The target is an endonuclease from Flavobacteriaceae.

Target sequence: MKKSHVYFMTNKNNTVIYIGVTANLLKRVYEHKTKKYKSAFTSKYNCDKLVYFEEYSDITQAITREKQLKAGNRKKRKV

Starting nanobody, numbered sequentially along the chain: QVQLVESGGGSVQPGESLRLSCQASGRNSRPLITAWYRQAPGKQRELVARIFSDGITNYGDSAWGRFTISRDNTRNTVYLQMTSLNVEDTAVYYCNGHVWSDDDDNIALAYWGRGTQVTVSS

In silico complex, binder last:
């Protein structure tokens, strides 16, 4: 049972989407809902509602997928 | 500041087609999600279609089989091709985009256009 996921969390009003990758979706969602999984922006926006996920057989596939979704985010790349 | 500008609305007769356009303006990368919503008078705003940054699409119940969402990355424009329009499609159609934040590369923020009117009548 080693499935990995790319997932989206959102806030109550659906104004913010957080994107994450995890090897344990249920634990990660619980951490978001209880605010144990904290970054400056997820805690600012209270992103505690799971609204989308994709399942993969391992974490490498999920990371690759996350990179594909982020490929248009050129401003955030400092290579 | 991101602005989303819709165009292509208008009045048509039942059975005709329209293509709506949503163009993002401002300094921006490709959005995580771009979507079309609509709101008829007295009704709640509902999802029509959305397209993810990688091209995967989802459709709301009102659109199935008749509408197609697509994106032209070179023009930073998302289209909603509507066919077989009927009077129940009369609504204001809104473009919604979740655009990547400058502050955290795991966060996308919502922006809304002002809407474009589509009217289907004999």
């Amino acid at each position: 049972m080693k499935k990995s996921h790319v997932y989206f969390m959102t806030n109550k009003n659906n104004t913010v989407i957080y994107i994450g990758v995890t090897a344990n979706l249920l634990k990660r969602v619980y951490e978001h809902k209880t605010k144990k999984y904290k970054s400056a922006f997820t805690s600012k926006y209270n992103c505690d509602k799971l609204v989308y996920f994709e399942e993969y057989s391992d974490i490498t596939q999920a990371i690759t997928r996350e990179k594909q979704l982020k490929a248009g985010n050129r401003k955030k790349r400092k290579v | 500041q991101v602005q989303l500008v819709e165009s292509g609305g208008g009045s048509v007769q039942p059975g005709e087609s329209l293509r709506l356009s949503c163009q993002a303006s401002g300094r921006n990368s490709r959005p995580l999600i771009t979507a079309w919503y609509r709101q008829a008078p007295g009704k709640q705003r509902e999802l029509v279609a959305r397209i993810f940054s990688d091209g995967i699409t989802n459709y709301g119940d009102s659109a199935w089989g008749r509408f197609t969402i697509s994106r032209d990355n070179t023009r930073n424009t998302v289209y909603l091709q509507m066919t077989s329009l009927n009077v129940e499609d009369t609504a204001v159609y809104y473009c919604n985009g979740h655009v990547w934040s400058d502050d955290d590369d795991n966060i996308a923020l919502a922006y809304w256009g002002r809407g474009t009117q589509v009217t289907v009548s004999s």

All structures are models, and every gain, loss or lack of change in binding is computed rather than measured.

Trial 1 introduces R27L, N28P and L32W into CDR1 of the starting design, the initial reference, and predicted binding is greatly reduced. Binder R27 and N28 have no stable target contacts, while L32 packs against target F8 and I17. Tryptophan may crowd that site, or proline may distort the loop, but the variant has no reliable pose to distinguish these explanations.

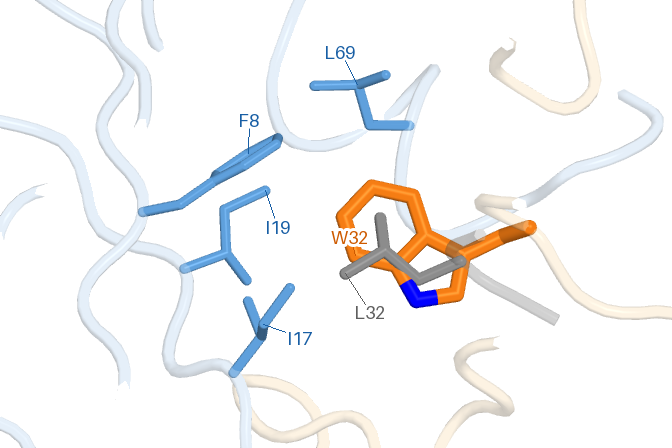
L32W beside target F8, I17, I19 and L69, with the old side chain in gray, the new one in orange and target residues in blue. These views use one predicted model apiece and draw its polar contacts as dashes; the text follows the consensus of the predictions, so the two can differ.

Trial 2 combines F52S in CDR2 with D103N and I107W in CDR3, giving a large predicted loss. In the reference, binder F52 lies against target F8 and Y52, D103 against F41, and I107 against V16, Y18 and F41. The variant cannot be placed confidently. Removing one aromatic ring and adding another disturbs separate hydrophobic patches, and either change could contribute.

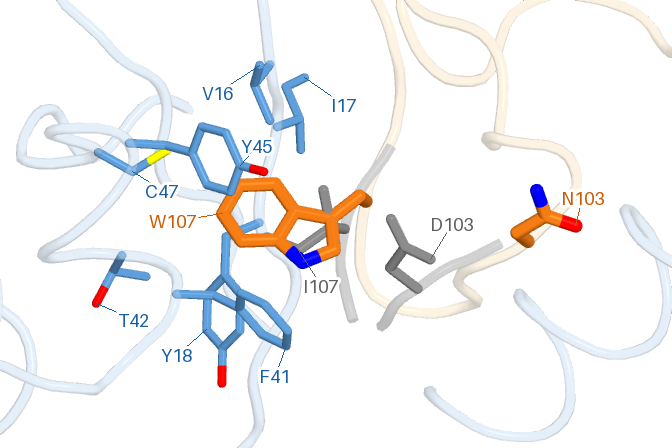
I107W and D103N near target V16, Y18, F41 and Y45.

In trial 3, N28S, S101G and L109S reduce predicted binding. Binder positions 28 and 101 go from no stable contact to marginal contact with target R74 and N73, respectively. L109 in CDR3 packs on target V16, whereas serine only grazes T15 and V16, so lost hydrophobic packing is a plausible cause.

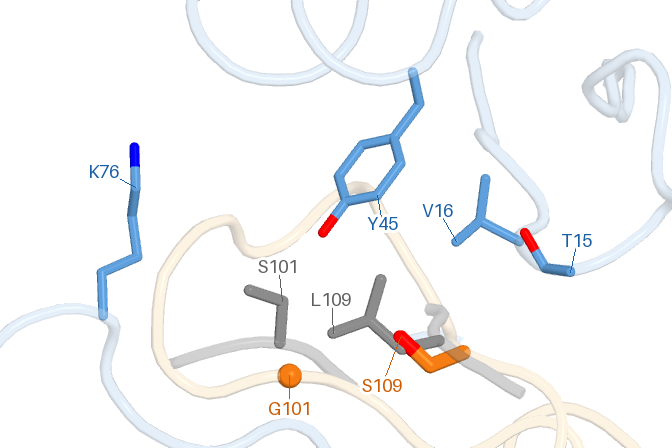
L109S and S101G with target T15, V16, Y45 and K76.

Trial 4 lengthens two acidic CDR3 side chains with D103E and D104E, leaving predicted binding essentially unchanged. Both aspartates rest on target F41. Binder E103 loses that contact, while E104 keeps it, packs against and hydrogen-bonds to Y45, and forms a salt bridge with K44. These changes may offset each other, and the reference is retained.

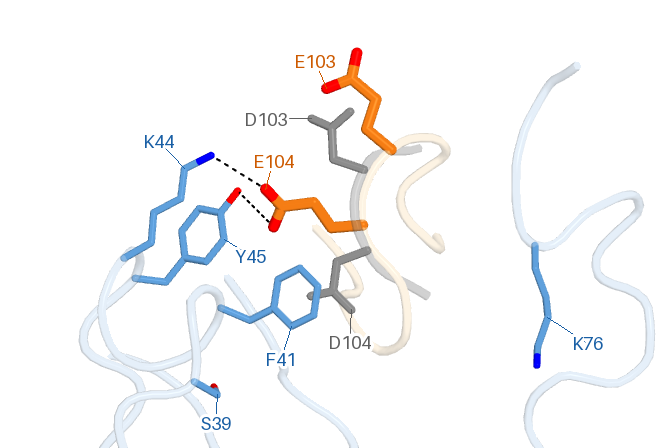
D104E and D103E near target F41, K44 and Y45.

Trial 5 tests L32F, N106V and A108V, and the predicted loss is large, with no dependable pose. Binder N106 normally packs on target Y18, pairs backbone to backbone with I19, and makes further hydrogen bonds to the I19 backbone and E66. Binder A108 pairs with the backbone of I17, so CDR3 runs along a target strand. Valine cannot supply asparagine's side-chain hydrogen bonds, although the other mutations may also matter.

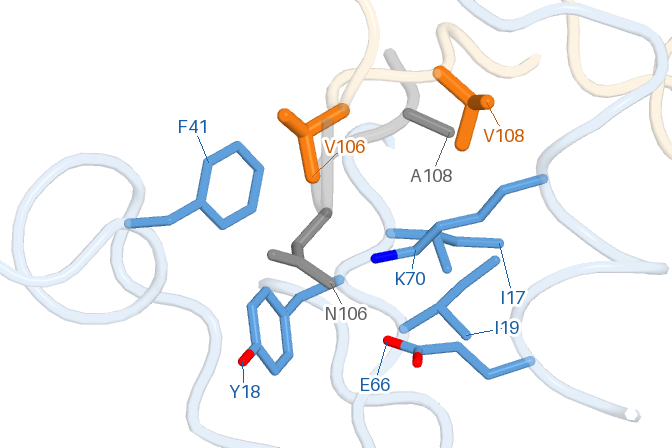
N106V and A108V along target I17, Y18, I19 and E66.

With I56N, N106M and A108L in trial 6, predicted binding again falls sharply and no pose is well defined. Binder I56 in CDR2 has only a glancing contact with target R65, and A108 bonds through its backbone. The likelier liability is methionine at 106, which removes the amide suited to target E66 and the I19 backbone.

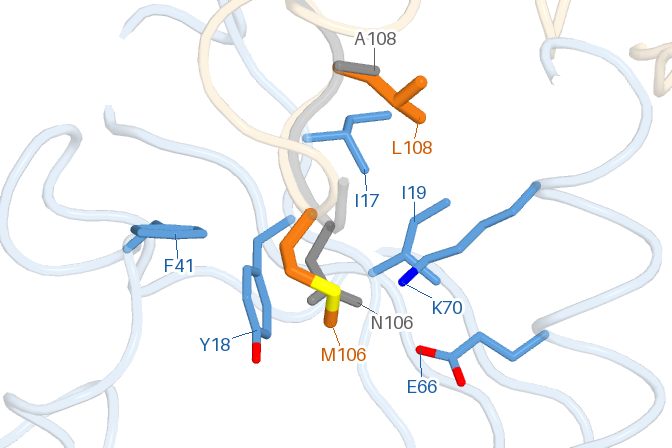
N106M and A108L beside target I17, Y18, I19 and E66.

Trial 7, comprising S29I, L32I and N106T, is far inferior by the score. The reference contacts at stake are binder S29 with target N73, L32 with F8 and I17, and the hydrogen bonds of N106. Threonine is polar but may be too short to replace asparagine, an inference that cannot be checked without a credible pose.

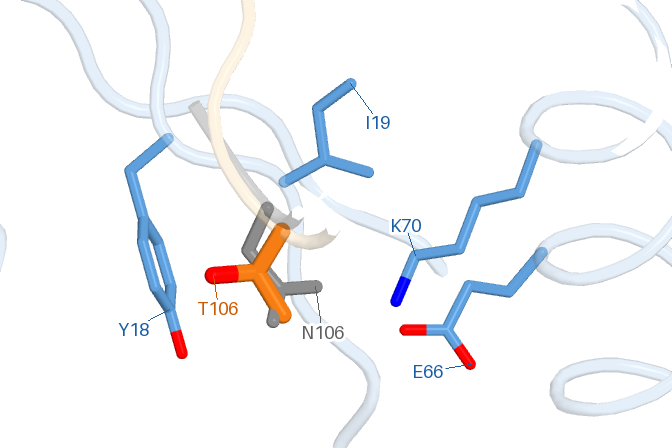
N106T with target Y18, I19, E66 and K70.

Trial 8 pairs L32W with S53A and produces a large predicted loss. Alanine removes the CDR2 hydroxyl that hydrogen-bonds to the backbone of target L69, while tryptophan adds bulk beside F8 and I17. As in trial 1, the W32 variant has no reliable placement, which suggests poor fit without isolating it.

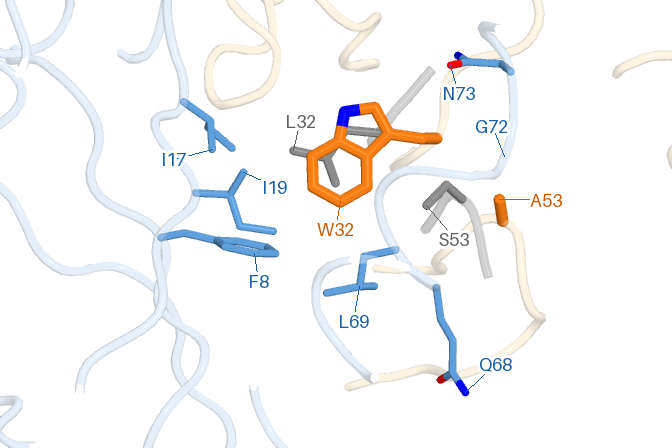
L32W and S53A near target F8, I17, L69 and N73.

In trial 9, R30S, H98F and D105P improve predicted binding. Binder H98 in CDR3 packs only on target I17, whereas phenylalanine also reaches N14 and V16, suiting this largely nonpolar strand. P105 exchanges a hydrogen bond to target K70 and contact with K76 for packing on F41. S30 loses the backbone pairing with target G72 and only brushes it. The new packing appears to outweigh these losses, and all three mutations enter the reference.

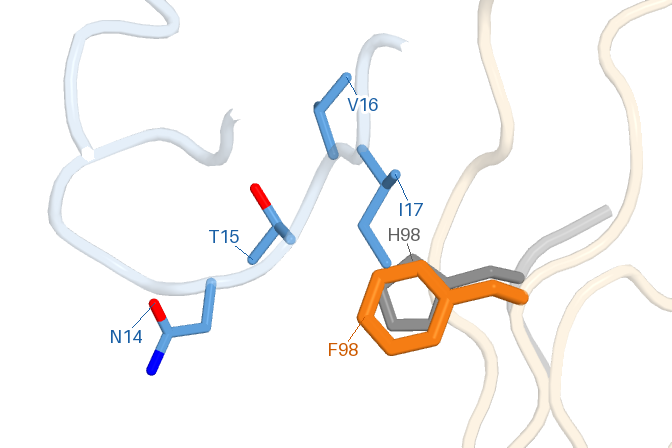
H98F against target N14, T15, V16 and I17.

Trial 10 applies L32P and A108Y, and predicted binding is greatly reduced. Binder L32 now packs on target F8, I17 and L69, and A108 still pairs with I17. Proline could deform CDR1 and tyrosine could crowd the paired strands, but the complex is too uncertain to tell.

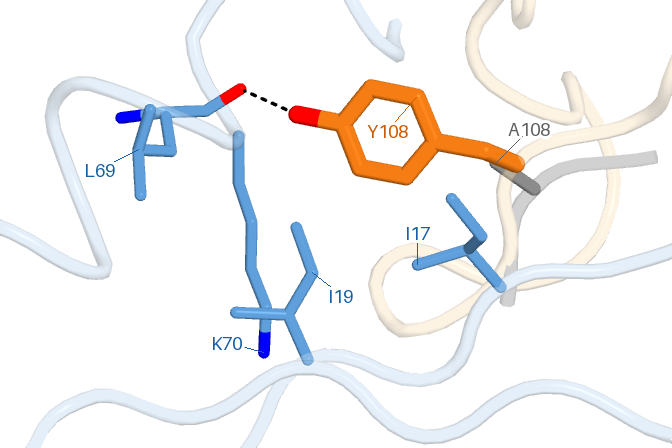
A108Y near target I17, I19, L69 and K70.

S53F and A108L, in trial 11, leave predicted binding about the same. Binder F53 packs on target L69 instead of hydrogen-bonding to its backbone. L108 preserves the pairing with I17 and adds packing on I17 and I19. Binder D104 gains a salt bridge to K44, and N106 regains bonds to E66 and the I19 backbone. However, L32 loses target I17 and L109 loses V16, perhaps cancelling the benefit. Neither mutation is kept.

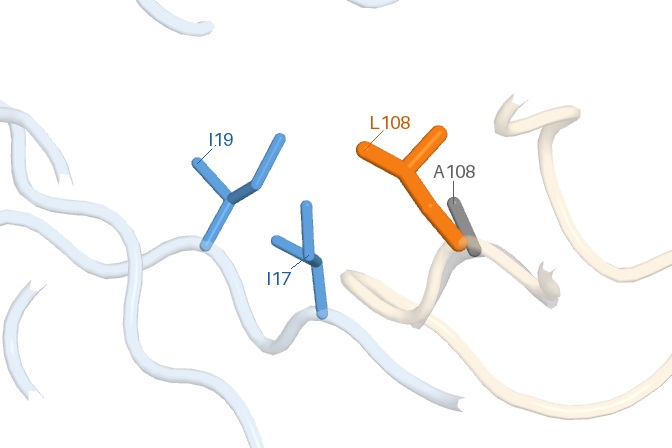
A108L beside target I17 and I19.

Trial 12 combines A108L with F52D, yielding a predicted gain. L108 again packs on target I17 and I19, while binder D52 gives up the phenylalanine's contacts with target F8 and Y52 and makes no stable ones. The pose shifts: binder W100 hydrogen-bonds to the L69 backbone as S53 ceases to, N106 recovers its bonds to E66 and I19, and L32 leaves I17. Since A108L brought no net gain alongside S53F, the benefit may depend on this repositioning. Both mutations are carried forward.

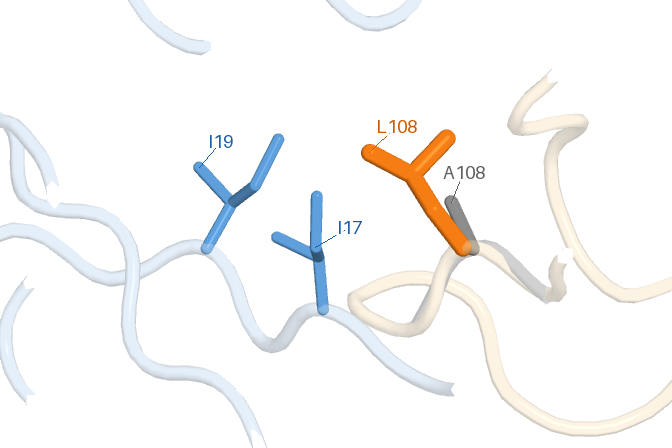
A108L with target I17 and I19.

Trial 13 makes S53L, D54N and the reversion L108A, and predicted binding is reduced. In a shifted pose, binder L53 reaches target F8 and Y52, and W100 touches N73. Binder N54 contacts and hydrogen-bonds to target Y52, escaping the like charge of E54 but forfeiting a salt bridge with R65. A108 retains only its backbone pairing. The lost salt bridge and leucine packing probably outweigh the additions.

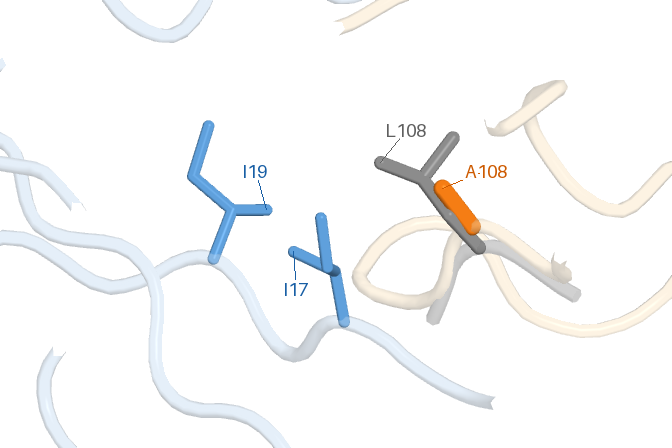
L108A next to target I17 and I19.

F98L and L108V in trial 14 cause a large predicted loss and leave no trustworthy pose. In the reference, binder F98 covers target V16 and I17, and L108 covers I17 and I19. Both replacements are hydrophobic but smaller, suggesting that size and shape matter along this strand.

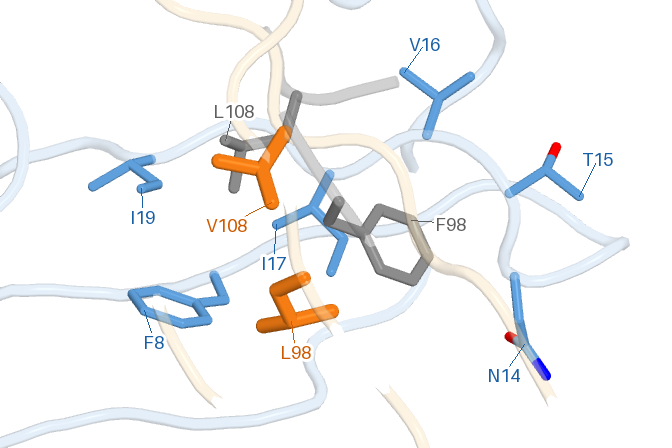
L108V and F98L along target V16, I17 and I19.

Trial 15, with I33F, D104W and I107V, is inferior by the score. The pose shifts, and binder position 33 in CDR1 goes from grazing target F8 and I17 to packing on F8. W104 keeps F41 but loses the packing and hydrogen bond with Y45. V107 also keeps only F41, where isoleucine reached V16, Y18 and Y45 as well. The thinner CDR3 interface likely explains the decline.

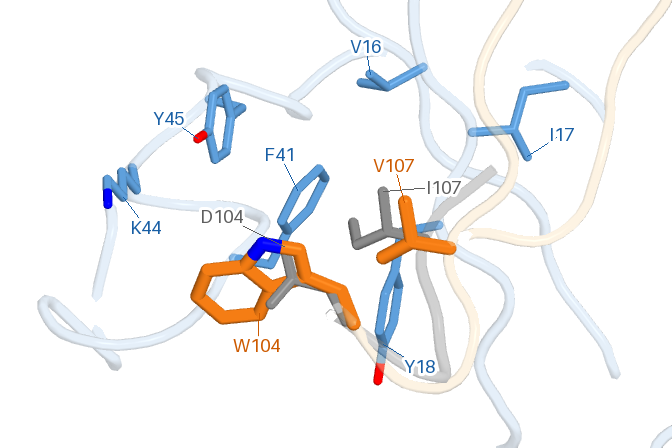
I107V and D104W near target V16, Y18, F41 and Y45.

Trial 16 introduces S30N, I107N and L108Q, and predicted binding drops steeply, without a convincing pose. Binder S30 has no stable contact to lose. I107 and L108, however, pack on opposite faces of the target strand spanning V16 to I19, where polar amides are probably poor substitutes.

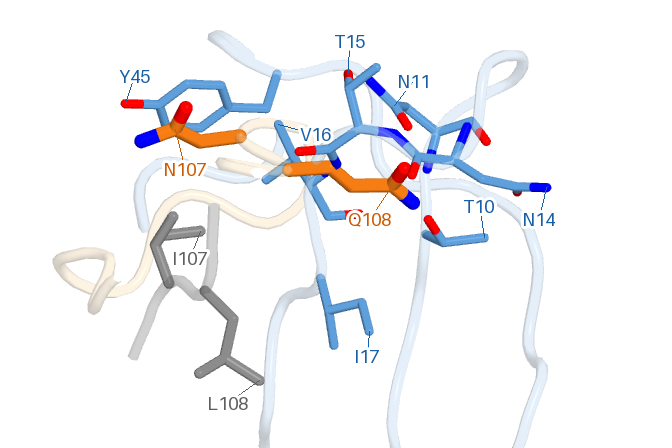
I107N and L108Q, laid onto the reference pose, near target T15, V16, I17 and Y45.

In trial 17, S30Q, S53F and N58E give a predicted gain. Binder S53 only skims target L69, but after a shift in pose F53 packs against F8, Y52, R65 and L69. It thus covers the aromatic pair once contacted by binder F52, whose presence may explain why F53 reached only L69 in trial 11. Q30 adds contact with target N73, while position 58 has no stable contact before or after. All three mutations join the reference.

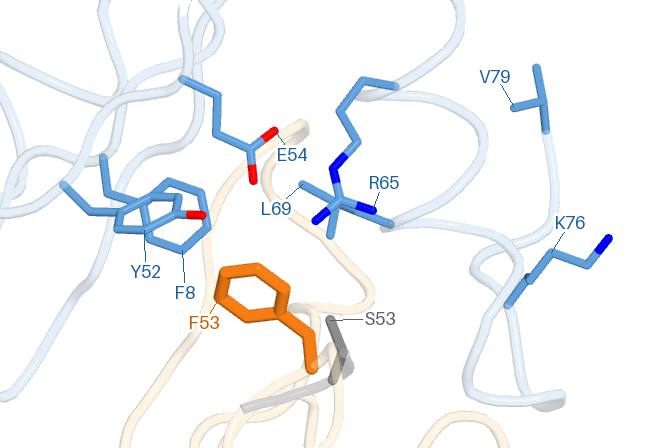
S53F among target F8, Y52, R65 and L69.

Trial 18 tests Q30F, N106L and I107Y, which greatly reduce predicted binding and leave the pose unresolved. Binder Q30 had rested on target N73. Leucine cannot reproduce the side-chain hydrogen bonds of N106, now extending to K70, and tyrosine may not fit where I107 sits among V16, Y18, F41 and Y45.

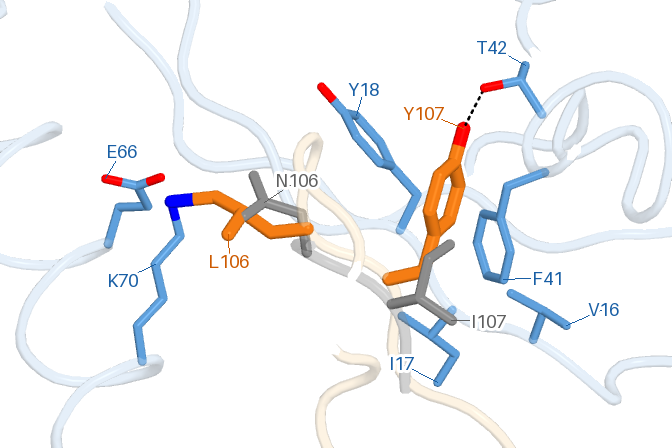
N106L and I107Y with target Y18, F41, E66 and K70.

Trial 19 applies Q30S, D52F and F53S, and the result is a predicted loss. Binder F52 regains target F8 and Y52, and I33 packs on F8. However, S53 only grazes N73, S30 has no stable contact, and L109 loses Y45. The ring appears more useful at 53, where it also reaches R65 and L69, though the loss of Q30 may contribute.

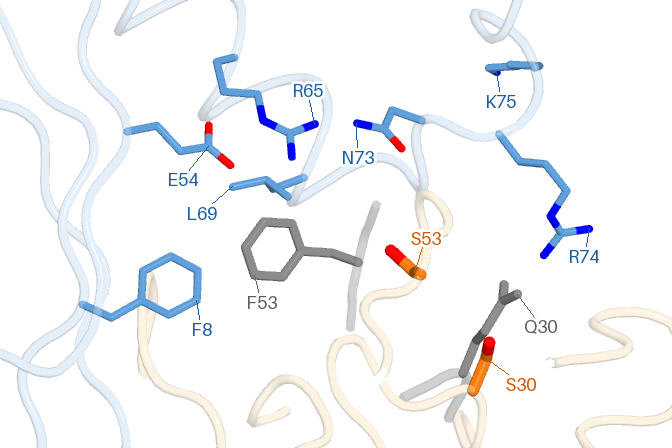
F53S and Q30S near target F8, R65, L69 and N73.

The best design is that of trial 17, carrying R30Q, F52D, S53F, N58E, H98F, D105P and A108L. Its modelled interface is confident, and its predicted binding is greatly improved over the start.

Final sequence: QVQLVESGGGSVQPGESLRLSCQASGRNSQPLITAWYRQAPGKQRELVARIDFDGITEYGDSAWGRFTISRDNTRNTVYLQMTSLNVEDTAVYYCNGFVWSDDDPNILLAYWGRGTQVTVSS

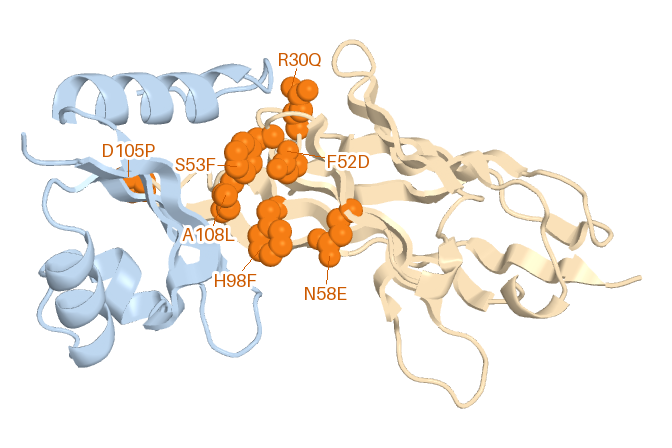
The final complex, with the target in pale blue, the binder in pale orange and side chains that differ from the start as orange spheres.

For this target, the predictions favor a CDR3 that pairs with the backbone of target I19, I17 and T15 through binder positions 106, 108 and 110. Asparagine is preferred at 106, where it can hydrogen-bond to target E66 and K70. Around it, the models favor hydrophobic side chains: F98 over target N14 to I17, W100 on I19, L69 and K70, P105 on F41, I107 among V16, Y18, F41 and Y45, L108 on I17 and I19, and L109 on V16 and Y45. An acidic residue at 104 complements target K44 and Y45.

Outside CDR3, the predictions favor phenylalanine at 53 against target F8, Y52, R65 and L69, with binder D52 beside it, D54 pairing with target R65, and Q30 on target N73. They disfavor replacing N106, resizing I107, and putting smaller or polar residues at 98, 108 or 109. Every variant altering L32 also fared much worse, although it is not among the final contacts. Because mutations were always tested in groups, these preferences for individual positions remain inferences.